The target is a TPR repeat-containing protein from unclassified candidate division NC10.

Target sequence: MSTRDQYYHQGLAHFARRESDQAIAAFTRAIELDESYADAYLALAQSYDQKGMIDDAITTIKRAIALNPKEPLYHTSLSVLYRKKGMIPEAEAEMAQAMALQRGS

Starting binder sequence: MITPEEILDILFKLIVSFENVKEYVEDGDDDGDDFEDLVEEAEELIDELFDALAELADDDDDDDEEEIHEVIPFLARVKQKLPLILYEFYQRRR

Folding the sequences together gives this model.
């Protein structure tokens, strides 16, 4: 198992325990080792969300989408974050994209 | 070969998908098409995970047996509860 994967799984364990700061550190380390690790950006965004840092979560999930724009889960996750900020048109656009990707896969 | 780490990754994505469904329902959005699509996404992840666990259970490595033994019943309960969660959410949104 690669070193980036070790940090990613370390982060998942912290995330499950709701140890958000430690999860953020581990996911950040995984991304430092591989900046194209889209799933690590998803997990980092979820950790920011656990802390109520919604703007940071949005910025981070957008990185995951840039790396893998056809993953429906990233778009549904961004849609939820937009809804938390009351940005309904943006949330609806991301949900529509996610649904189109799921049907087209 | 499916590893326990790959199972953990799929479990994480399933949790994220389930939380997305929960957040969507709690917002009170009355577009039933989006809700059904979110549930379909979660069901596909559960099926993928069940297939991965079935493949892992066919592995001859005895060291993983106890962890697999705990994960499979958990996943079965999650998949079993999803239609009930859907039904309850649909009733509350009416």
């Amino acid at each position: 198992m690669s070193t980036r994967d070790q940090y990613y799984h370390q982060g998942l364990a912290h995330f499950a325990r709701r140890e958000s700061d430690q999860a953020i550190a581990a996911f950040t380390r995984a991304i430092e080792l591989d900046e194209s690790y889209a799933d690590a950006y998803l997990a980092l965004a979820q950790s920011y969300d656990q802390k109520g840092m919604i703007d940071d979560a949005i910025t981070t999930i957008k990185r995951a989408i840039a790396l893998n724009p056809k993953e429906p889960l990233y778009h549904t996750s961004l849609s939820v974050l937009y809804r938390k900020k009351g940005m309904i048109p943006e949330a609806e656009a991301e949900m529509a994209q996610a649904m189109a990707l799921q049907r087209g896969s | 070969m499916i590893t326990p780490e790959e199972i953990l990754d799929i479990l994480f994505k399933l949790i994220v998908s389930f939380e997305n469904v929960k957040e969507y329902v709690e917002d009170g959005d009355d577009d039933g098409d989006d809700f059904e699509d979110l549930v379909e996404e979660a069901e596909e992840l559960i099926d993928e995970l069940f297939d991965a666990l079935a493949e892992l259970a066919d592995d001859d490595d005895d060291d993983d047996e106890e962890e697999i033994h705990e994960v499979i019943p958990f996943l079965a309960r999650v998949k079993q509860k999803l239609p009930l969660i859907l039904y309850e959410f649909y009733q509350r949104r009416r």

All structures and binding effects described here are predicted by computation, not measured.

Round 1 makes the mutation p.Ile7Val in the binder's first helix, where Ile7 has no lasting contact with the target. Scoring places the variant above the starting design in predicted binding. Val7 makes no lasting contact either, but binder Asp27 gains a salt bridge to target Arg83, while binder Glu23 loses one to target Lys84. Any benefit is presumably indirect. This variant becomes the template, the best design so far, on which further mutations are made.

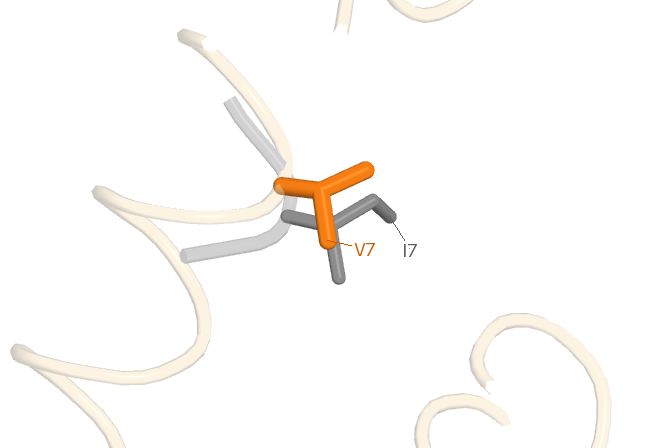
The p.Ile7Val site, with the old side chain gray and the new one orange; target residues, blue in close-ups, are too distant to appear here. The close-ups each come from a single predicted structure, whose polar contacts are dashed; the text follows the consensus of the predictions, so the two can differ.

Round 2 tries p.Phe12Leu/p.Phe50Arg/p.Ala57Ile. Binder Phe12, in the first helix, nestles among target Leu12, Phe15, Leu42, Ala43 and Gln46. In the second helix, Phe50 lies against target Phe15 and Ala16, and Ala57 against target Ala13. The predicted effect is weaker binding. Ile57 adds target Leu12 to its contacts, but the new leucine exchanges target Leu42 and Gln46 for Tyr8, and Arg50 sits near target Arg18. Poorer packing and charge repulsion may both contribute.

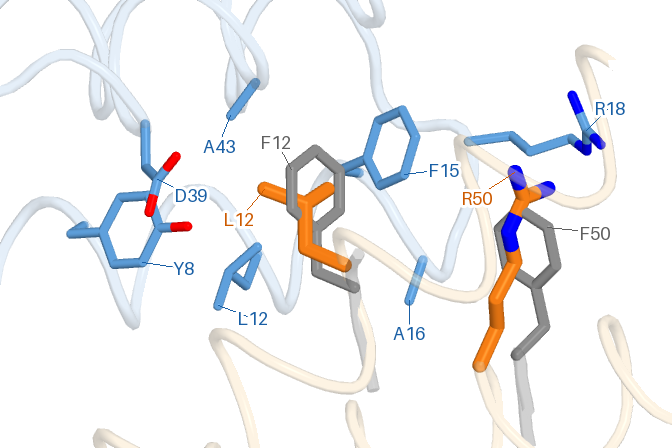
Mutations p.Phe12Leu/p.Phe50Arg, with target residues including Tyr8, Leu12, Phe15 and Arg18.

Round 3 makes p.Phe12Leu alone, removing the ring from the largely hydrophobic patch around target Phe15 and Leu42. The modelled interaction suffers greatly. The binder can no longer be placed reliably on the target, which suggests that the broad aromatic ring is an anchor.

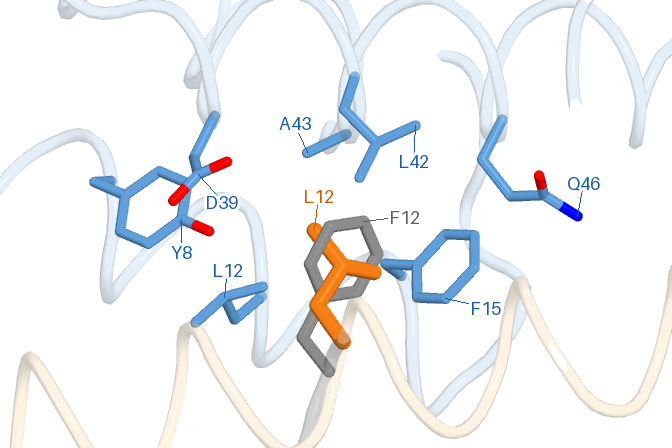
Mutation p.Phe12Leu amid target Leu12, Phe15, Leu42, Ala43 and Gln46.

Round 4 introduces p.Glu5Asp/p.Phe12Tyr. Binder Glu5, early in the first helix, touches target Met1, and Phe12 occupies the hydrophobic patch. The variant is predicted to lose much affinity. No trustworthy bound arrangement emerges. Burying a tyrosine hydroxyl among nonpolar groups could be costly, though the shorter side chain at position 5 may also matter.

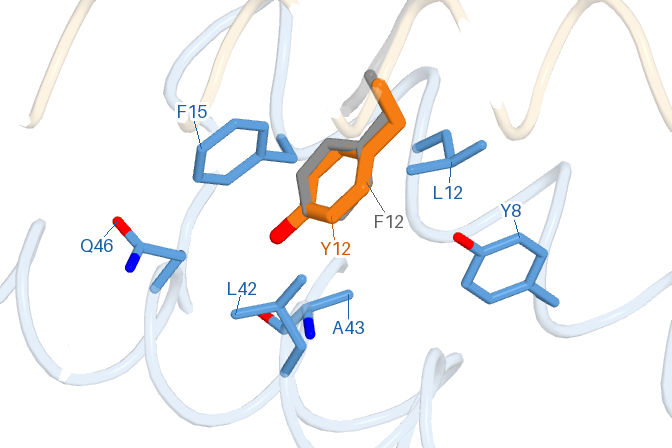
Mutation p.Phe12Tyr beside target Tyr8, Leu12, Phe15 and Leu42.

Round 5 combines p.Phe12Leu/p.Asp27Gln, changing both the ring in the patch and the first-helix aspartate that pairs with target Arg83. Computed binding falls below that of the template. The leucine reaches target Tyr8, Leu12 and Ala43 but misses Phe15, Leu42 and Gln46, a plausible cause of the decline. Gln27 rests against target Arg83 and Lys84. Among other rearrangements, binder Lys13 switches its salt bridge from target Asp39 to Glu71, and binder Asn20 loses its hydrogen bond to target Thr76.

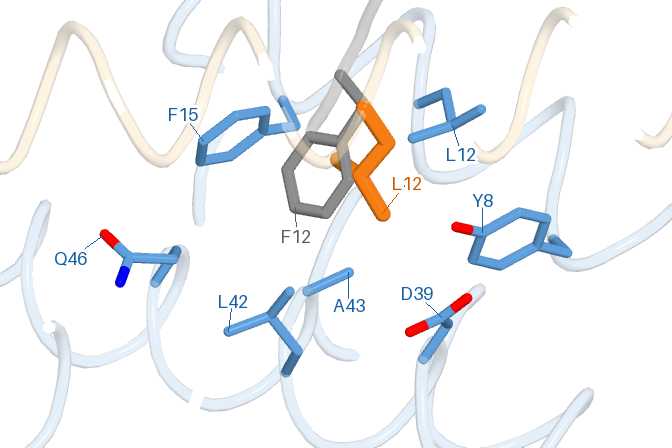
Mutation p.Phe12Leu with target Tyr8, Leu12, Phe15, Asp39 and Ala43.

Round 6 tests p.Tyr24Ile/p.Ala57Leu/p.Asp58Tyr. Binder Tyr24, in the first helix, touches target Met95; in the second, Ala57 meets target Ala13 and Asp58 forms a salt bridge with target Arg17. Binding is expected to weaken. The binder shifts, with Ile24 still on target Met95, Leu57 lacking a steady partner, and Tyr58 against target Ala13 and Arg17. The lost charge pair or the added bulk on the second helix could be responsible.

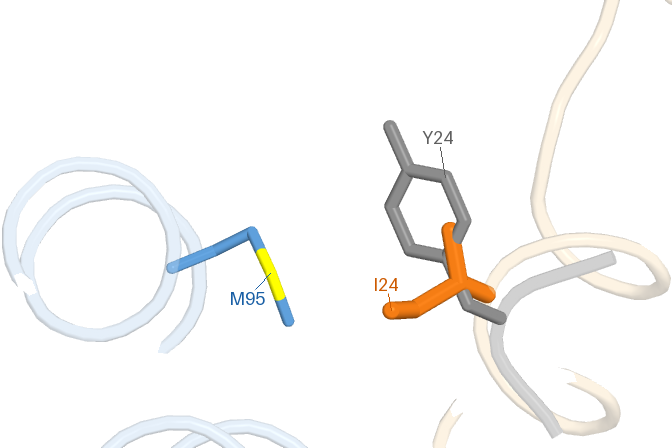
Mutation p.Tyr24Ile next to target Met95.

Round 7 applies p.Phe12Val to the ring that spans the patch from target Leu12 to Gln46. The predicted interaction suffers severely, and no dependable complex is found. Valine is hydrophobic but short and branched, so it probably cannot cover the same surface.

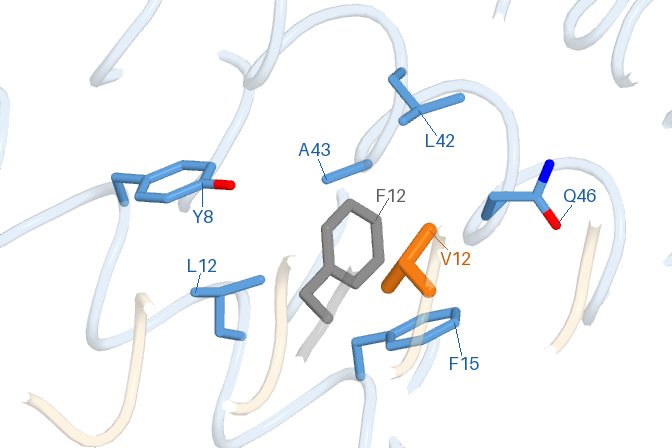
Mutation p.Phe12Val among target Leu12, Phe15, Leu42 and Gln46.

Round 8 makes p.Ala57Leu/p.Leu86His. Binder Ala57 contacts target Ala13, while Leu86, in the third helix, only grazes target Gln102. The variant loses affinity in the prediction. Neither new residue holds a contact with the target. Alanine may fit best in the close approach to target Ala13, but the two mutations cannot be separated here.

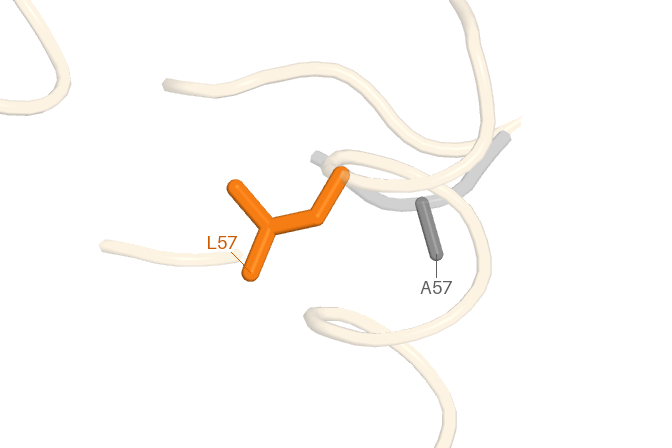
Mutation p.Ala57Leu, with the old binder laid onto the new pose and no target residue near enough to draw.

Round 9 introduces p.Phe12Gln/p.Phe50Leu, replacing two binder rings that both touch target Phe15. Scoring puts predicted binding far below the template's. The binder's placement is too uncertain to assign contacts. A polar amide is probably a poor match for the hydrophobic patch, and the smaller residue at position 50 may add to the loss.

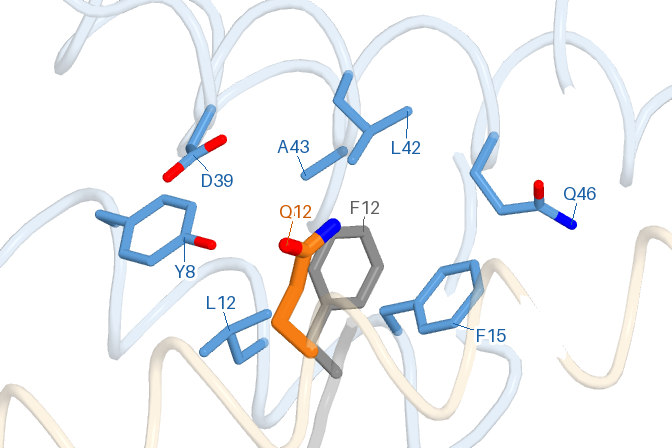
Mutation p.Phe12Gln with target Leu12, Phe15, Leu42 and Ala43.

Round 10 tries p.Asp9Glu/p.Ser17Asn/p.Asp27Gln, all in the first helix. Binder Asp9 hydrogen-bonds to target Tyr8 but lies near the like charge of target Asp39. Ser17 brushes target Leu73, and Asp27 pairs with target Arg83. The predicted effect is stronger binding. Glu9 now leans on target Tyr8, Asn17 on Leu73 and Gln27 on Arg83. Relief of repulsion and fuller packing may outweigh the lost hydrogen bond and salt bridge, although no single mutation can be credited. All three enter the template.

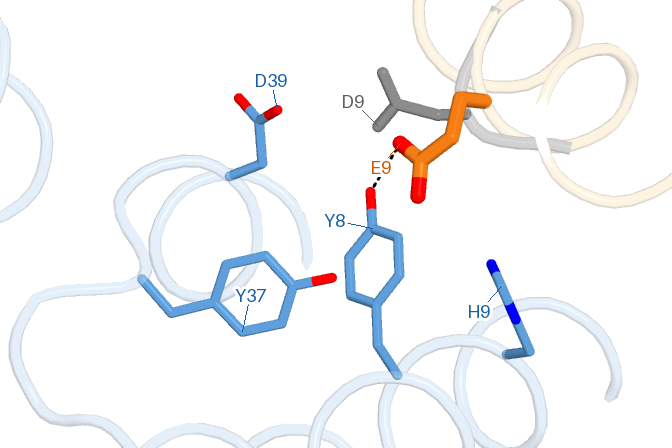
Mutation p.Asp9Glu near target Tyr8, His9, Tyr37 and Asp39.

Round 11 tests p.Phe12Tyr/p.Val16His/p.Tyr90Gln. Binder Phe12 sits in its patch, Val16 touches target Gln46 and Leu73 one helical turn along, and Tyr90, in the third helix, touches target Met95 and Met99. The computed interaction suffers greatly, leaving no credible binding geometry. All three mutations make a packing side chain more polar, which may explain the loss.

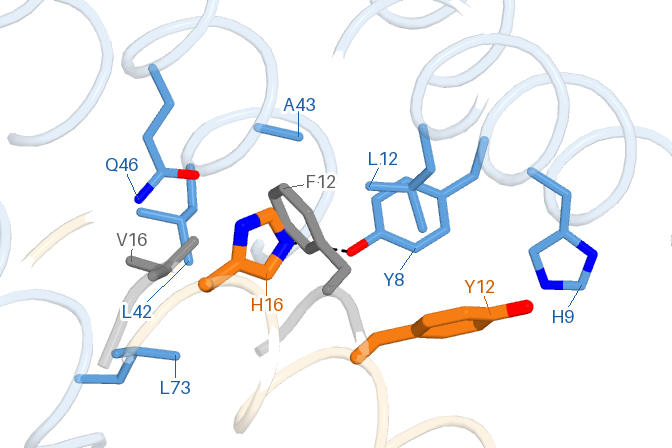
Mutations p.Phe12Tyr/p.Val16His with target Leu12, Leu42, Gln46 and Leu73.

Round 12 makes p.Phe12Glu/p.Ala57Gln, at the binder residues facing the hydrophobic patch and target Ala13, respectively. The variant is expected to lose a great deal of affinity. Its position on the target is unresolved. Stripping water from a carboxylate is costly, so glutamate in the patch is the likelier cause.

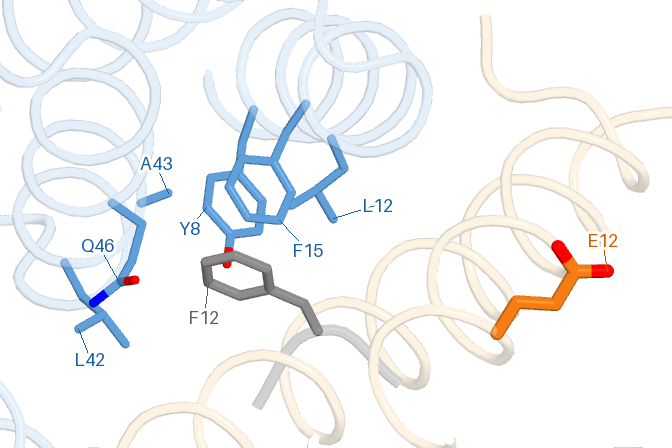
Mutation p.Phe12Glu, with the variant laid onto the earlier design's pose beside target Leu12, Phe15 and Leu42.

Round 13 combines p.Glu9Lys/p.Phe50Tyr. Binder Glu9 contacts target Tyr8, and Phe50 contacts target Phe15, Ala16 and Arg18. Predicted binding ranks below the template's. Lys9 lies near the positive charge of target Arg4, the binder shifts, and Tyr50 has no stable contact. Binder Lys13 trades target Asp39 for Glu71, and binder Asn17 leaves target Leu73. Repulsion at position 9 could drive this rearrangement, though the pair of mutations does not prove it.

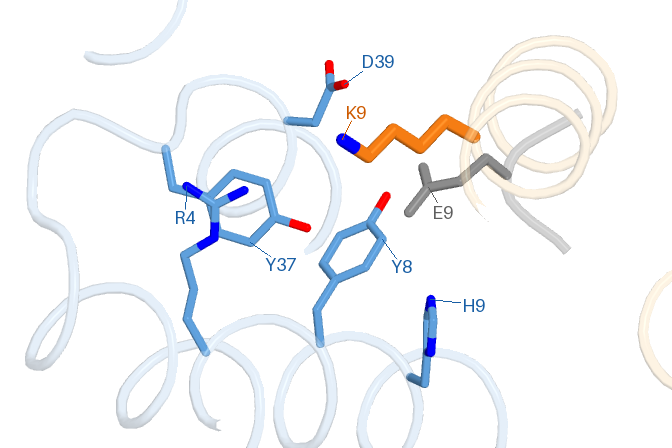
Mutation p.Glu9Lys near target Arg4, Tyr8 and Asp39.

Round 14 applies p.Tyr90Asn to the binder ring lying across target Met95 and Met99. Binding is predicted to get weaker. Asn90 keeps only the contact with Met99, and although binder Leu8 picks up target Leu12, the small amide seems a poor substitute for a ring against the methionines.

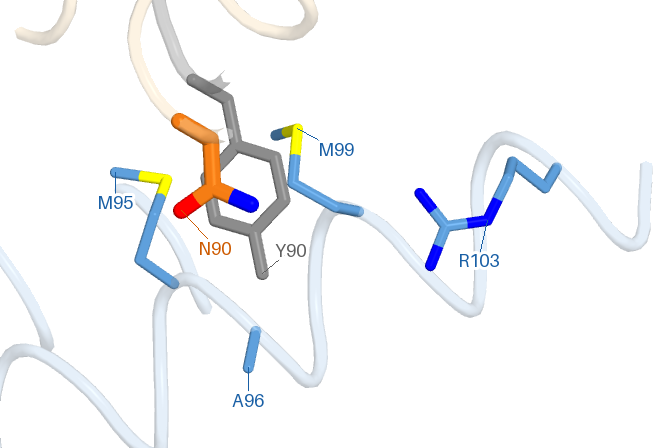
Mutation p.Tyr90Asn with target Met95, Ala96, Met99 and Arg103.

Round 15 introduces p.Lys13Ile/p.Ala57Phe. Binder Lys13, in the first helix, forms a salt bridge with target Asp39 and runs alongside Leu73, while binder Ala57 meets target Ala13. The modelled interaction suffers. Both new residues keep the nonpolar contacts, and binder Tyr24 gains a hydrogen bond to target Arg83. The salt bridge is gone, however, and is the most visible candidate for the cost.

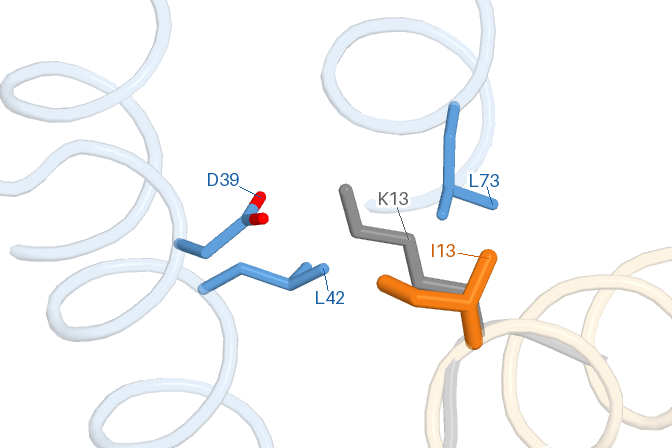
Mutation p.Lys13Ile beside target Asp39, Leu42 and Leu73.

Round 16 tries p.Gly28Arg/p.Phe50Tyr. Binder Gly28, late in the first helix, has no regular target partner, and Phe50 touches target Phe15, Ala16 and Arg18. The variant gains predicted affinity. Tyr50 preserves those contacts and adds a hydrogen bond to target Gln50, a plausible benefit that it did not provide in the shifted complex of round 13. Arg28 sits near the like charge of target Arg83, yet may support the helix better than glycine does. Both mutations join the template, their separate contributions unknown.

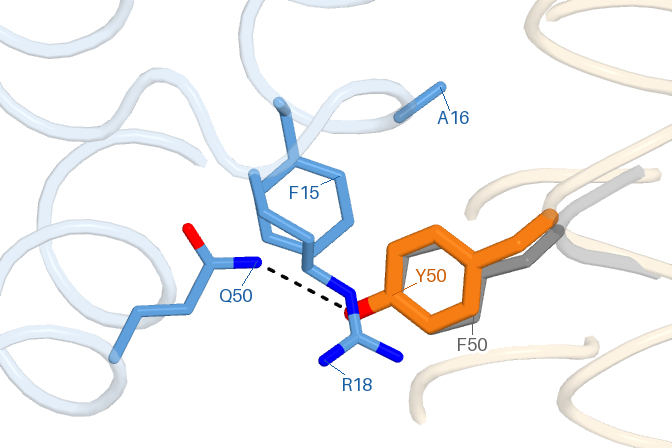
Mutation p.Phe50Tyr with target Phe15, Ala16, Arg18 and Gln50.

Round 17 tests p.Glu19Asp/p.Glu23Ala/p.Glu70Asp. Binder Glu23 touches target Val80, whereas Glu19, also in the first helix, and Glu70, in the third, have no persistent contacts. Scoring places the variant's predicted binding below the template's. Ala23 still meets Val80 and neither aspartate engages the target, so the contacts do not explain the result.

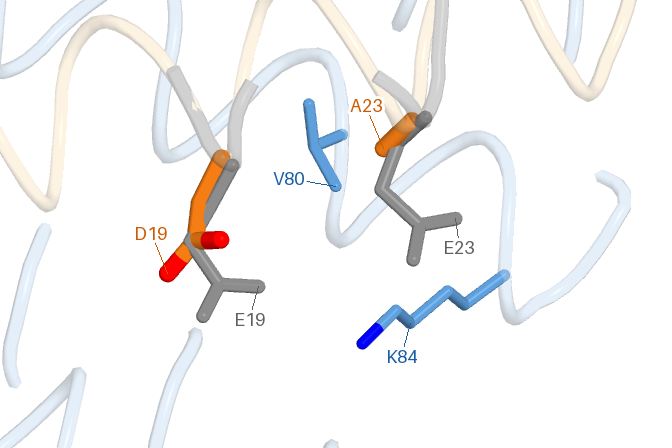
Mutations p.Glu19Asp/p.Glu23Ala with target Val80 and Lys84.

Round 18 makes p.Phe12Leu on the current template, where the ring still contacts target Leu12, Phe15, Leu42, Ala43 and Gln46. The expected effect is weaker binding. Unlike in round 3, a defined complex persists, but the leucine misses target Leu42 and Gln46. Binder Leu8 and Val16 pick up target Leu12 and Leu42, respectively, and binder Glu9 hydrogen-bonds to target Tyr37, apparently without making up for the ring.

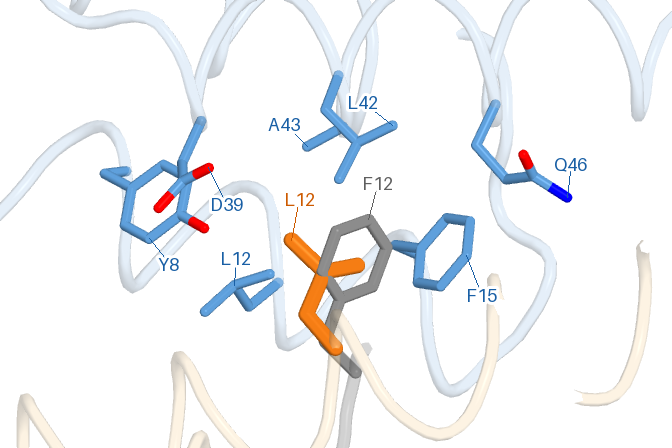
Mutation p.Phe12Leu surrounded by target Leu12, Phe15, Leu42, Ala43 and Gln46.

Round 19 combines p.Asn17Phe/p.Asp58Glu. Binder Asn17 rests on target Leu73, and Asp58 has marginal contact with target Arg17. The predicted interaction suffers. Phe17 only skims Leu73 and Glu58 holds no contact. These losses may outweigh any relief from binder Arg28 no longer lying near target Arg83.

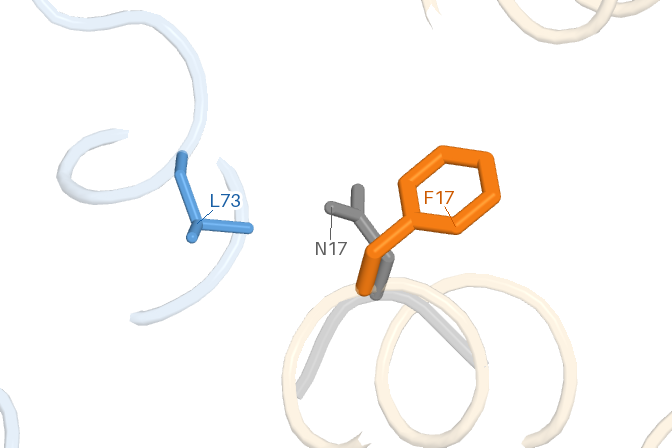
Mutation p.Asn17Phe next to target Leu73.

The best design overall is the template from round 16, which carries p.Ile7Val/p.Asp9Glu/p.Ser17Asn/p.Asp27Gln/p.Gly28Arg/p.Phe50Tyr. It is predicted to bind far better than the starting design, and its interface is modelled with confidence.

Final binder sequence: MITPEEVLEILFKLIVNFENVKEYVEQRDDDGDDFEDLVEEAEELIDELYDALAELADDDDDDDEEEIHEVIPFLARVKQKLPLILYEFYQRRR

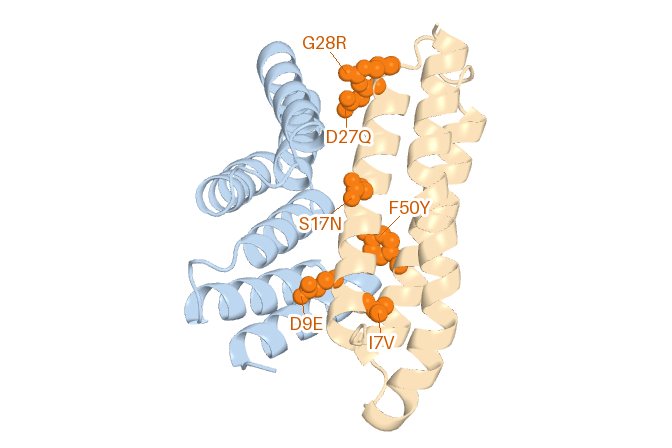
The whole final complex, with the target pale blue, the binder pale orange and side chains that differ from the start as orange spheres.

The predictions favor a binder whose first helix sets Phe12 against target Leu12, Phe15, Leu42, Ala43 and Gln46. Leucine and valine each fall short there, and tyrosine, glutamine and glutamate fare poorly in the combinations tried. Along the same helix, the favored design pairs a positive Lys13 with target Asp39, places compact Val16 and Asn17 against target Leu73, and uses the amide of Asn20 to hydrogen-bond with target Thr76 and Ser77. Binder Glu23, Tyr24 and Gln27 extend the contact to target Val80, Met95 and Arg83, respectively.

Beyond that helix, the predictions favor keeping the ring of binder Tyr90 and, on evidence from combined mutations, a tyrosine at position 50 that can reach target Gln50 and a small alanine at position 57. They argue against replacing Phe12 above all and, more tentatively, against removing the charge of Lys13 or putting positive side chains at binder positions 9 and 50, close to target Arg4 and Arg18.